# Nanobody substitutions against type III pantothenate kinase

A lysine near the C terminus marked this site on type III pantothenate kinase from Campylobacterales, placing a positive charge beside a patch of aromatic and aliphatic side chains. The binder was a 113-residue nanobody. All structures and changes in binding described here were computed, and none was measured.

Target sequence: MILCDIGNSTAKFYNNGISKVMSIKEFQKFEPKDTVYFINVNPNFKRKLKGTLFFDLAPYFEINTLYSKELGVDRIAASCAINDGIVIDAGSAITVDMVNKNIHMGGFILPGITKYVEAYKSISSVLDVGLNSQVNLDKIPLNTRDAITYGVVNSVVLLVENIAKNRKIYITGGDGQFLSQFFKNAVYDKNLVFRSMLNVIKSKGL

Starting nanobody: DVQLQASGGGSVQAGGSLRLSCVASQNIVIIYSMGWYRQVPGSQRERVALIAGDQTLYAGSVEGRFTISRDNAKNSIYLQMNNLKPEDSAVYYCRAVRDREYWGQGTQVTVSS

Predicted structure:
């Protein structure tokens, strides 16, 4: 069986512990040879997934939540992967959700790292300098690259720490490994959502 | 407990058809998923078809030849098996998952060449 997490920019595949990334454009043409269990958060994805080899897992996630009914399946899946703590999915957007004793307590959404970088580029070519992956958050920056990186990273880190207190932080997503280095109590797990999907498949006999 | 009664097996020549039936002792509307599995002696059971909500799944080896369906009024699922091949010969089991998994007794399907 194959698992697929369909996002706004990419589709991530998981099979027997191996993950691959495919652009949404490439995914439009992909024809699987085995069952694909998927979740989809892309509102612009137009391909009709046929029921013969594609199976939508979204209806089978169950979450005990204080959030409104509009909670996206990606945030549901990530939140269902943990029993207690903070879950961060650092993808096209950065989603942050709090789980307390198997109750989803809500969360918030920030732009993804790529979108922050694009925003600076759109302001001025002088700000199109990329990020410093080794930025020191304990010092006020003295150059433009560090100033941009400090602002982006601390916007995420300080906001998360304000709600986390001493809770364990679980981080996934393409930018998750980068962000994880700035948290004292964090675990990066690139397969977090896929483990959640596997649990649903098993418990529902899918 | 859910009790499952499978029937409709038999012997048929290659290219023939069979229809399996599985009757549940309880209302199948409250069941998360139901399906057909098959087993050849010495092998693990393999999933042939699944029905859950309005979604169905088929094993690649049977796609286009087999059709799973559900009749809520009769508390039953069915497996229509067309264009049968000798490699389809197995014991076929009905499965349901509610609070846990439940299995029916098997029904033998034998396809001769």
């Amino acid at each position: 069986m194959i698992l697929c997490d369909i996002g706004n920019s990419t589709a991530k595949f998981y099979n027997n512990g191996i993950s691959k990334v495919m652009s949404i454009k490439e995914f439009q043409k992909f024809e699987p040879k085995d069952t694909v269990y998927f979740i989809n958060v892309n509102p612009n994805f137009k391909r009709k997934l046929k029921g013969t080899l594609f199976f939508d897992l979204a209806p089978y996630f169950e979450i005990n939540t204080l959030y409104s009914k509009e909670l996206g399946v990606d945030r549901i899946a990530a939140s269902c992967a943990i029993n207690d703590g903070i879950v961060i999915d650092a993808g096209s957007a950065i989603t942050v959700d709090m789980v307390n004793k198997n109750i989803h307590m809500g969360g918030f959404i920030l732009p993804g790292i790529t979108k922050y970088v694009e925003a600076y580029k759109s302001i001025s070519s002088v700000l199109d300098v990329g990020l410093n992956s080794q930025v020191n958050l304990d010092k006020i920056p003295l150059n433009t690259r560090d100033a941009i990186t400090y602002g982006v990273v601390n916007s995420v880190v300080l906001l998360v720490e304000n709600i986390a207190k001493n809770r364990k932080i679980y981080i996934t997503g393409g930018d998750g490994q980068f962000l994880s280095q700035f948290f004292k109590n964090a675990v990066y797990d690139k397969n977090l959502v896929f483990r959640s999907m596997l649990n649903v498949i098993k418990s529902k006999g899918l | 407990d859910v009790q499952l009664q499978a029937s409709g097996g038999g012997s048929v020549q290659a290219g023939g058809s069979l229809r399996l039936s599985c009757v549940a002792s309880q209302n199948i509307v409250i069941i998360y998923s139901m399906g057909w599995y098959r087993q050849v002696p010495g092998s693990q059971r393999e999933r042939v078809a699944l029905i859950a909500g309005d979604q169905t799944l088929y094993a690649g080896s049977v796609e286009g030849r087999f059709t799973i369906s559900r009749d809520n009024a009769k508390n039953s699922i069915y497996l229509q098996m067309n264009n049968l091949k000798p490699e389809d010969s197995a014991v076929y089991y009905c499965r349901a998952v509610r609070d846990r998994e439940y299995w029916g007794q098997g029904t033998q399907v034998t396809v001769s060449s």

Numbering runs sequentially along each chain and follows no antibody scheme. In the starting model, binder Y32 and S33 in CDR1 and R95 and V97 in CDR3 gathered around target K204 and G205. In CDR2, L50, A52, Q55 and L57 covered a patch that included target Y37, F55, Y60 and L206. Framework R47 hydrogen-bonded to target Y37 and the L206 backbone.

## Variant 1: D to N at position 99

The predicted binding call for D to N at position 99 was a gain. Neither side chain made steady contact with the target from this CDR3 position, and binder E63 stopped resting against target T52. The substitution removed a negative charge, but the contacts did not explain the benefit. N99 was carried forward.

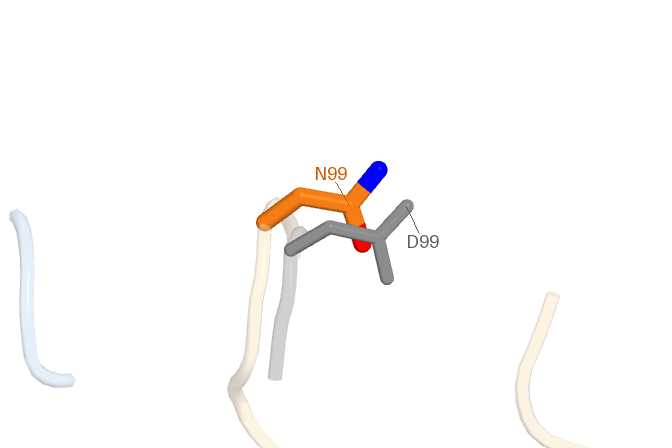
D to N at position 99, with the old side chain gray and the new one orange; target residues, blue in close-ups, were too distant to draw. These views use one predicted model apiece and draw its polar contacts as dashes; a bond that most other predictions lack is treated as absent in the text.

## Variant 2: V to T at position 97

The computed affinity with V to T at position 97 trailed that of the running best. Valine had lain against target K204 and G205, whereas threonine touched only G205, and binder Y32 and S33 also lost their contacts with K204. Exchanging a methyl for a hydroxyl probably weakened packing along the lysine's hydrocarbon stem. V97 stayed.

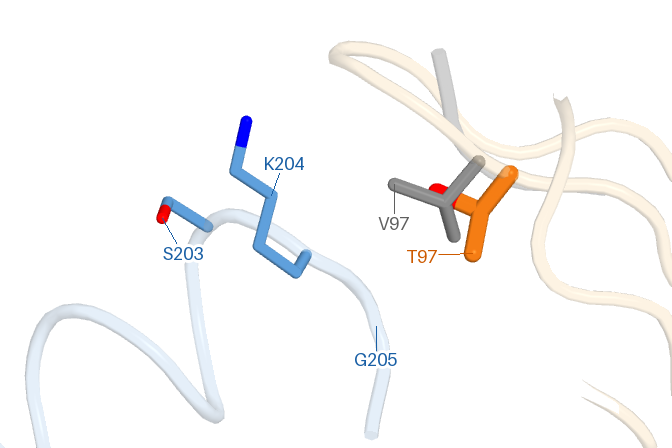
V to T at position 97, with target S203, K204 and G205.

## Variant 3: A to F at position 52

With A to F at position 52, modelled binding deteriorated sharply. Alanine had sat against target F55 and Y60, with its backbone hydrogen-bonded to Y60. The variant could not be placed reliably on the target, suggesting that there was no room for a phenyl ring. A52 was retained.

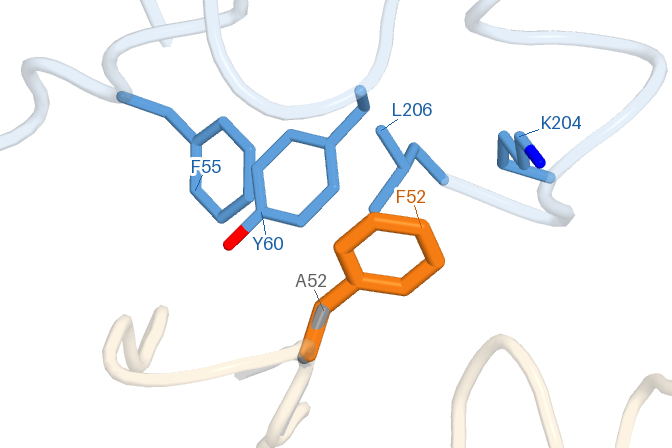
A to F at position 52, with target F55, Y60, K204 and L206.

## Variant 4: G to P at position 53

The model suggested that G to P at position 53 left affinity far lower than before. Both residues only grazed target Y60, but the backbone of binder A52 lost its hydrogen bond to that tyrosine, and binder Y32 lost its bond to target K204. New contacts, including a bond from binder D54 to target Y60, did not compensate. Proline's constrained backbone may have distorted the CDR2 turn, and G53 stayed.

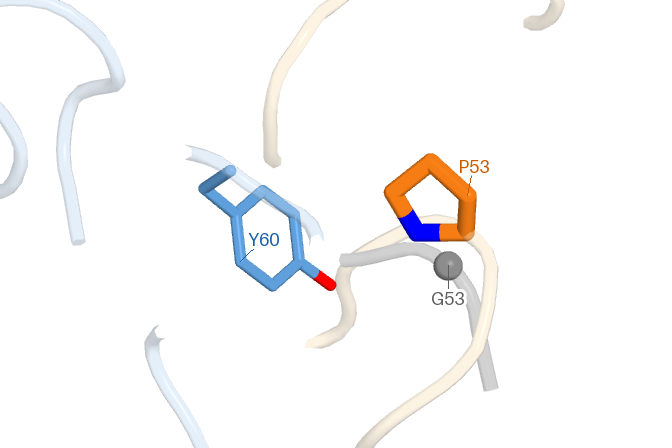
G to P at position 53, with target Y60.

## Variant 5: S to R at position 33

Introduced into this binder, S to R at position 33 was a predicted setback. Serine had hydrogen-bonded to the backbone of target K204 and G205. Arginine kept the K204 bond and leaned on K204 and L206, but the G205 bond disappeared, as did binder Y32's hold on K204. The longer side chain probably crowded its neighbours. S33 remained.

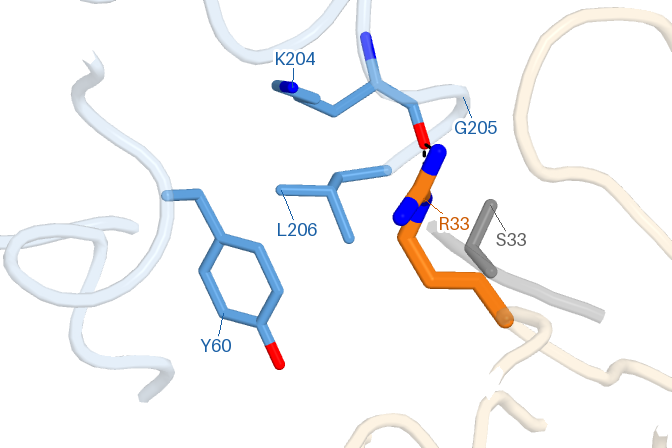
S to R at position 33, with target Y60, K204, G205 and L206.

## Variant 6: L to K at position 50

The computed call for L to K at position 50 was a large loss of binding. Leucine had made a nonpolar contact from CDR2 to target L206, and lysine yielded no dependable complex. The cost of burying a charge in a hydrophobic patch was a plausible cause. L50 was kept.

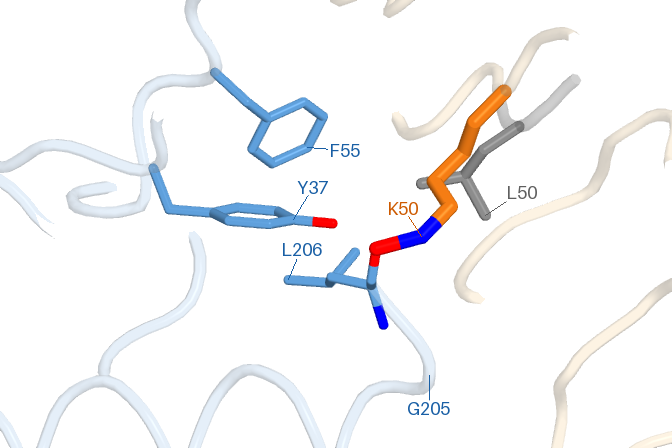
L to K at position 50, with target Y37, F55, G205 and L206.

## Variant 7: L to Y at position 57

Predicted affinity with L to Y at position 57 fell far behind that of the running best. Leucine had nestled against target T35, Y37 and F55. With tyrosine the model settled on no convincing arrangement, leaving no new contacts to explain the loss. The substitution was dropped.

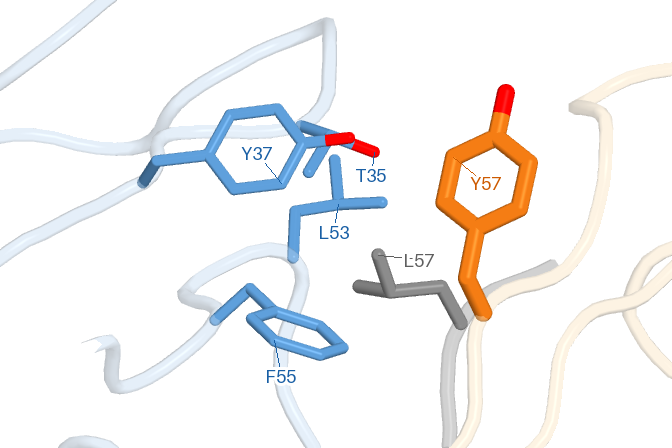
L to Y at position 57, with target T35, Y37, L53 and F55.

## Variant 8: Y to D at position 32

For Y to D at position 32, modelled binding improved relative to the running best. Tyrosine had packed against target K204 and hydrogen-bonded to it. Aspartate kept the packing and formed a salt bridge, so pairing the lysine with an opposite charge was the likely source of the gain. D32 joined N99 in the running best.

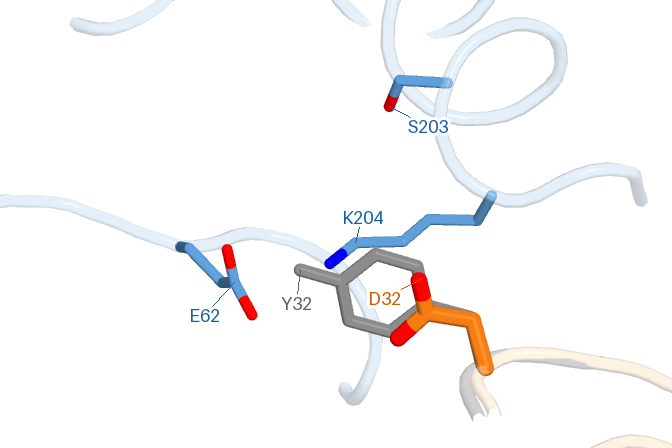
Y to D at position 32, with target E62, S203 and K204.

## Variant 9: L to W at position 57

According to the model, L to W at position 57 left affinity higher than before. Tryptophan gave up the contact with target Y37, stayed against T35 and F55, and added a hydrogen bond to T35. Binder L50 now reached target F55 and binder Q55 bonded to target Y60, although binder D54 lost a salt bridge to target K50.

The indole offered a broad nonpolar face with an NH donor. Given tyrosine's result, its particular shape probably mattered more than aromaticity alone. W57 was carried forward.

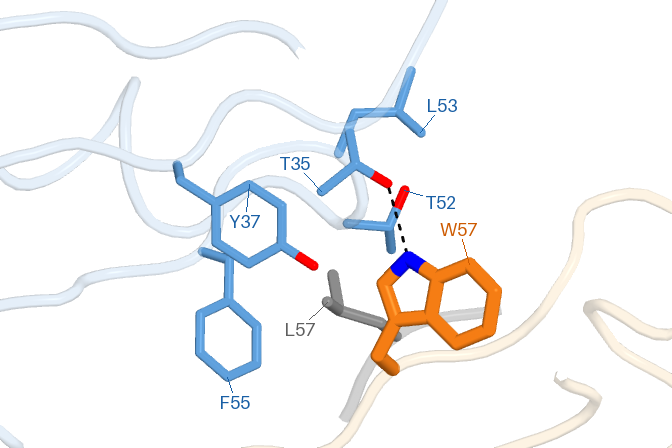
L to W at position 57, with target T35, Y37, T52, L53 and F55.

## Variant 10: W to S at position 57

In this binder, W to S at position 57 was a setback for predicted binding. Serine still touched target F55 but lost both the packing and the hydrogen bond with T35. It was apparently too short to span the two residues, and W57 stayed.

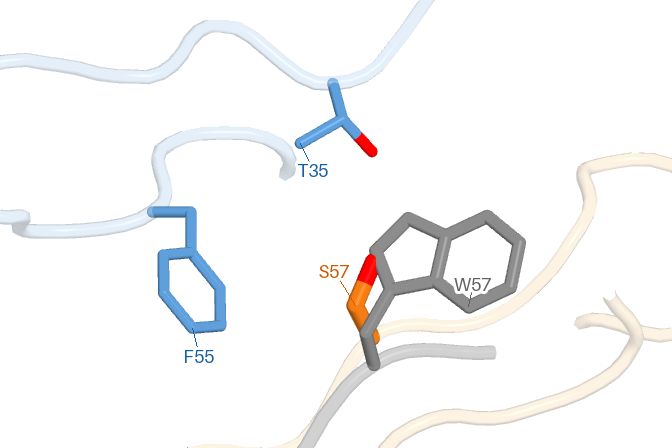
W to S at position 57, with target T35 and F55.

## Variant 11: G to R at position 53

The predicted binding call for G to R at position 53 was essentially no change. Arginine lay against target Y60, which glycine had only brushed. The position seemed to tolerate a long side chain, unlike proline's ring, but the added contact brought no clear benefit. G53 was retained.

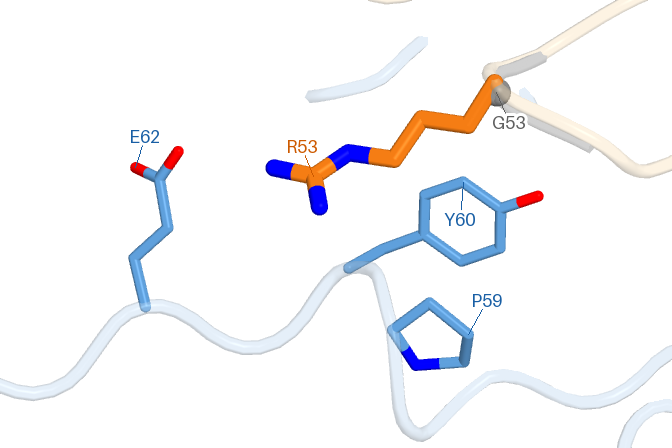
G to R at position 53, with target P59, Y60 and E62.

## Variant 12: Q to H at position 55

The affinity computed for Q to H at position 55 trailed the running best by a wide margin. Glutamine had packed against target F55 and D56 while hydrogen-bonding to the D56 backbone and to Y60. Histidine kept only the F55 contact, and the bonds from binder R47 to target Y37 and binder A52 to target Y60 also vanished. The rigid ring probably could not reproduce the reach of the flexible amide. Q55 remained.

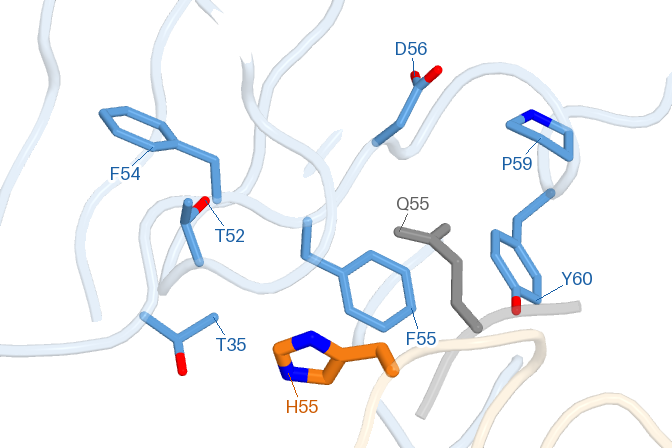
Q to H at position 55, with target residues including F55, D56 and Y60.

## Variant 13: A to I at position 52

With A to I at position 52, predicted binding deteriorated severely. Alanine had fitted against target Y60 and bonded to it through the backbone, while isoleucine produced no trustworthy complex. As with phenylalanine, excess bulk was the likely problem. A52 stayed.

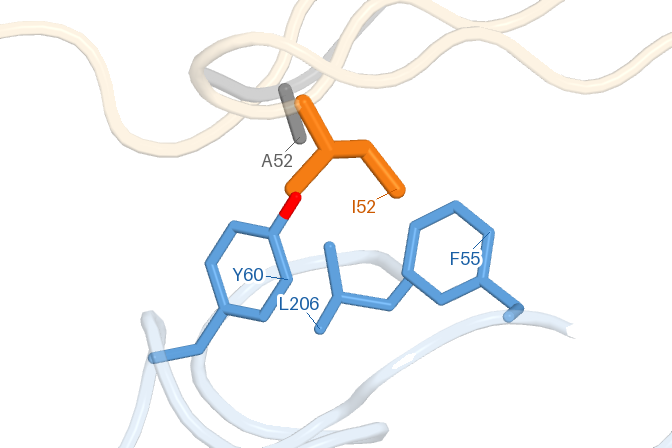
A to I at position 52, laid onto the earlier design's pose, with target F55, Y60 and L206.

## Variant 14: W to Q at position 57

The model indicated that W to Q at position 57 lowered affinity. Glutamine preserved the hydrogen bond and packing with target T35 but lost F55, and binder Q55 no longer bonded to target Y60. Together with serine's result, this suggested that the position needed to engage both T35 and F55. W57 was kept.

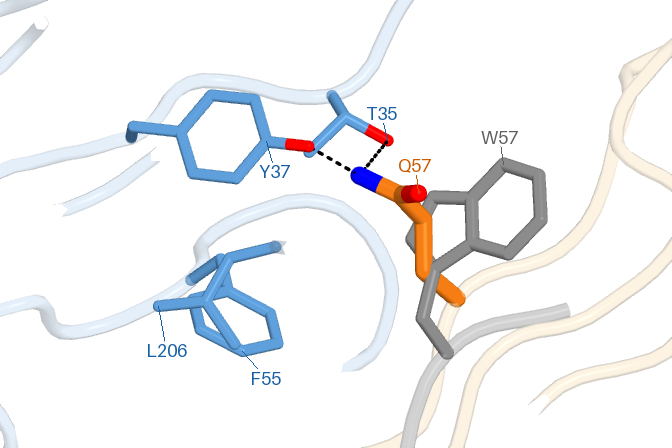
W to Q at position 57, with target T35, Y37, F55 and L206.

## Variant 15: V to I at position 97

Introduced into CDR3, V to I at position 97 was a major setback for modelled binding. Isoleucine kept valine's contact with target K204 but lost G205. Threonine had done the reverse, so valine appeared to fit both closely, although the lost contact hardly explained the size of this drop. V97 remained.

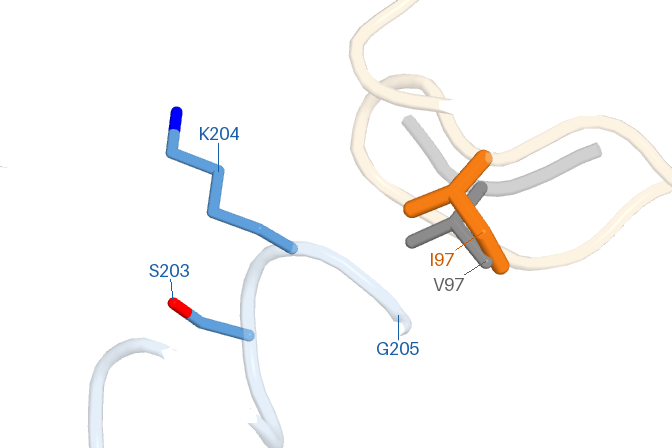
V to I at position 97, with target S203, K204 and G205.

## Variant 16: S to Y at position 33

The computed call for S to Y at position 33 was a heavy loss of binding. Serine had bonded to the backbone of target K204 and G205, but tyrosine gave no reliable placement. As arginine had suggested, this spot probably had little room for a large side chain, even one bearing a hydroxyl. S33 was retained.

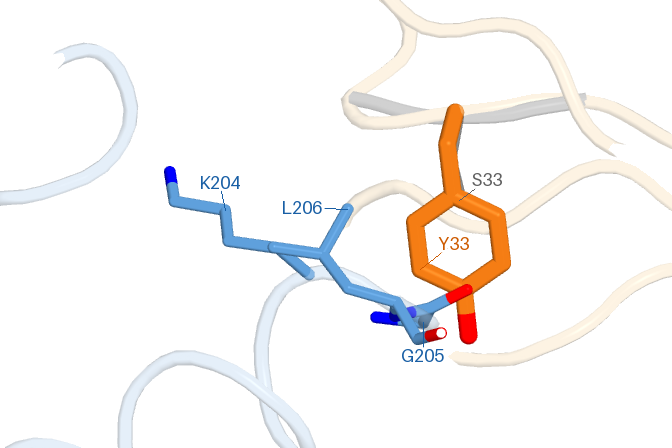
S to Y at position 33, laid onto the earlier design's pose, with target K204, G205 and L206.

## The final design

The overall best was variant 9, which combined Y to D at position 32, L to W at position 57 and D to N at position 99. Its predicted binding was far better than the starting nanobody's, and its interface was modelled with confidence.

Final sequence: DVQLQASGGGSVQAGGSLRLSCVASQNIVIIDSMGWYRQVPGSQRERVALIAGDQTWYAGSVEGRFTISRDNAKNSIYLQMNNLKPEDSAVYYCRAVRNREYWGQGTQVTVSS

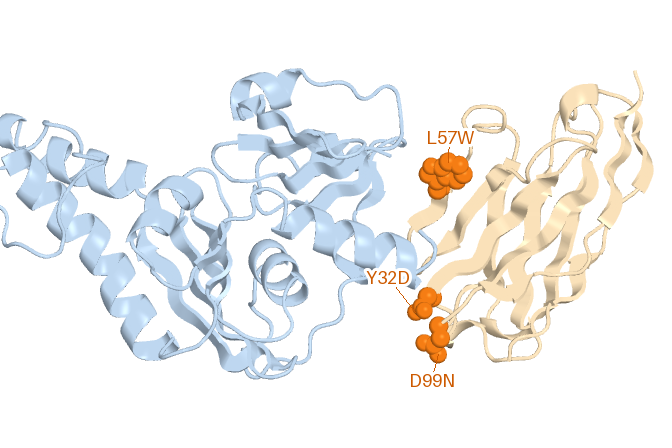
The whole final complex, with the target pale blue, the binder pale orange and side chains that differ from the start as orange spheres.

## What this target wanted from a binder

Around target K204 and G205, the predictions favored aspartate at binder position 32 for a salt bridge, despite the like charge of nearby target E62. They also favored a small serine at 33 to bond to the target backbone, and valine at 97 to pack against both residues.

On the aromatic patch, they favored leucine at binder position 50 against target F55 and L206, alanine at 52 against Y60, glutamine at 55 bonding to Y60 and the D56 backbone, and tryptophan at 57 spanning T35 and F55. Binder R47 supplied hydrogen bonds but was never varied, and asparagine was preferred at binder position 99 without any steady contact.

The substitutions to avoid, as predicted, were bulk at 33 or 52, lysine at 50, proline at 53, histidine at 55, tyrosine, serine or glutamine at 57, and even valine's close relatives threonine and isoleucine at 97.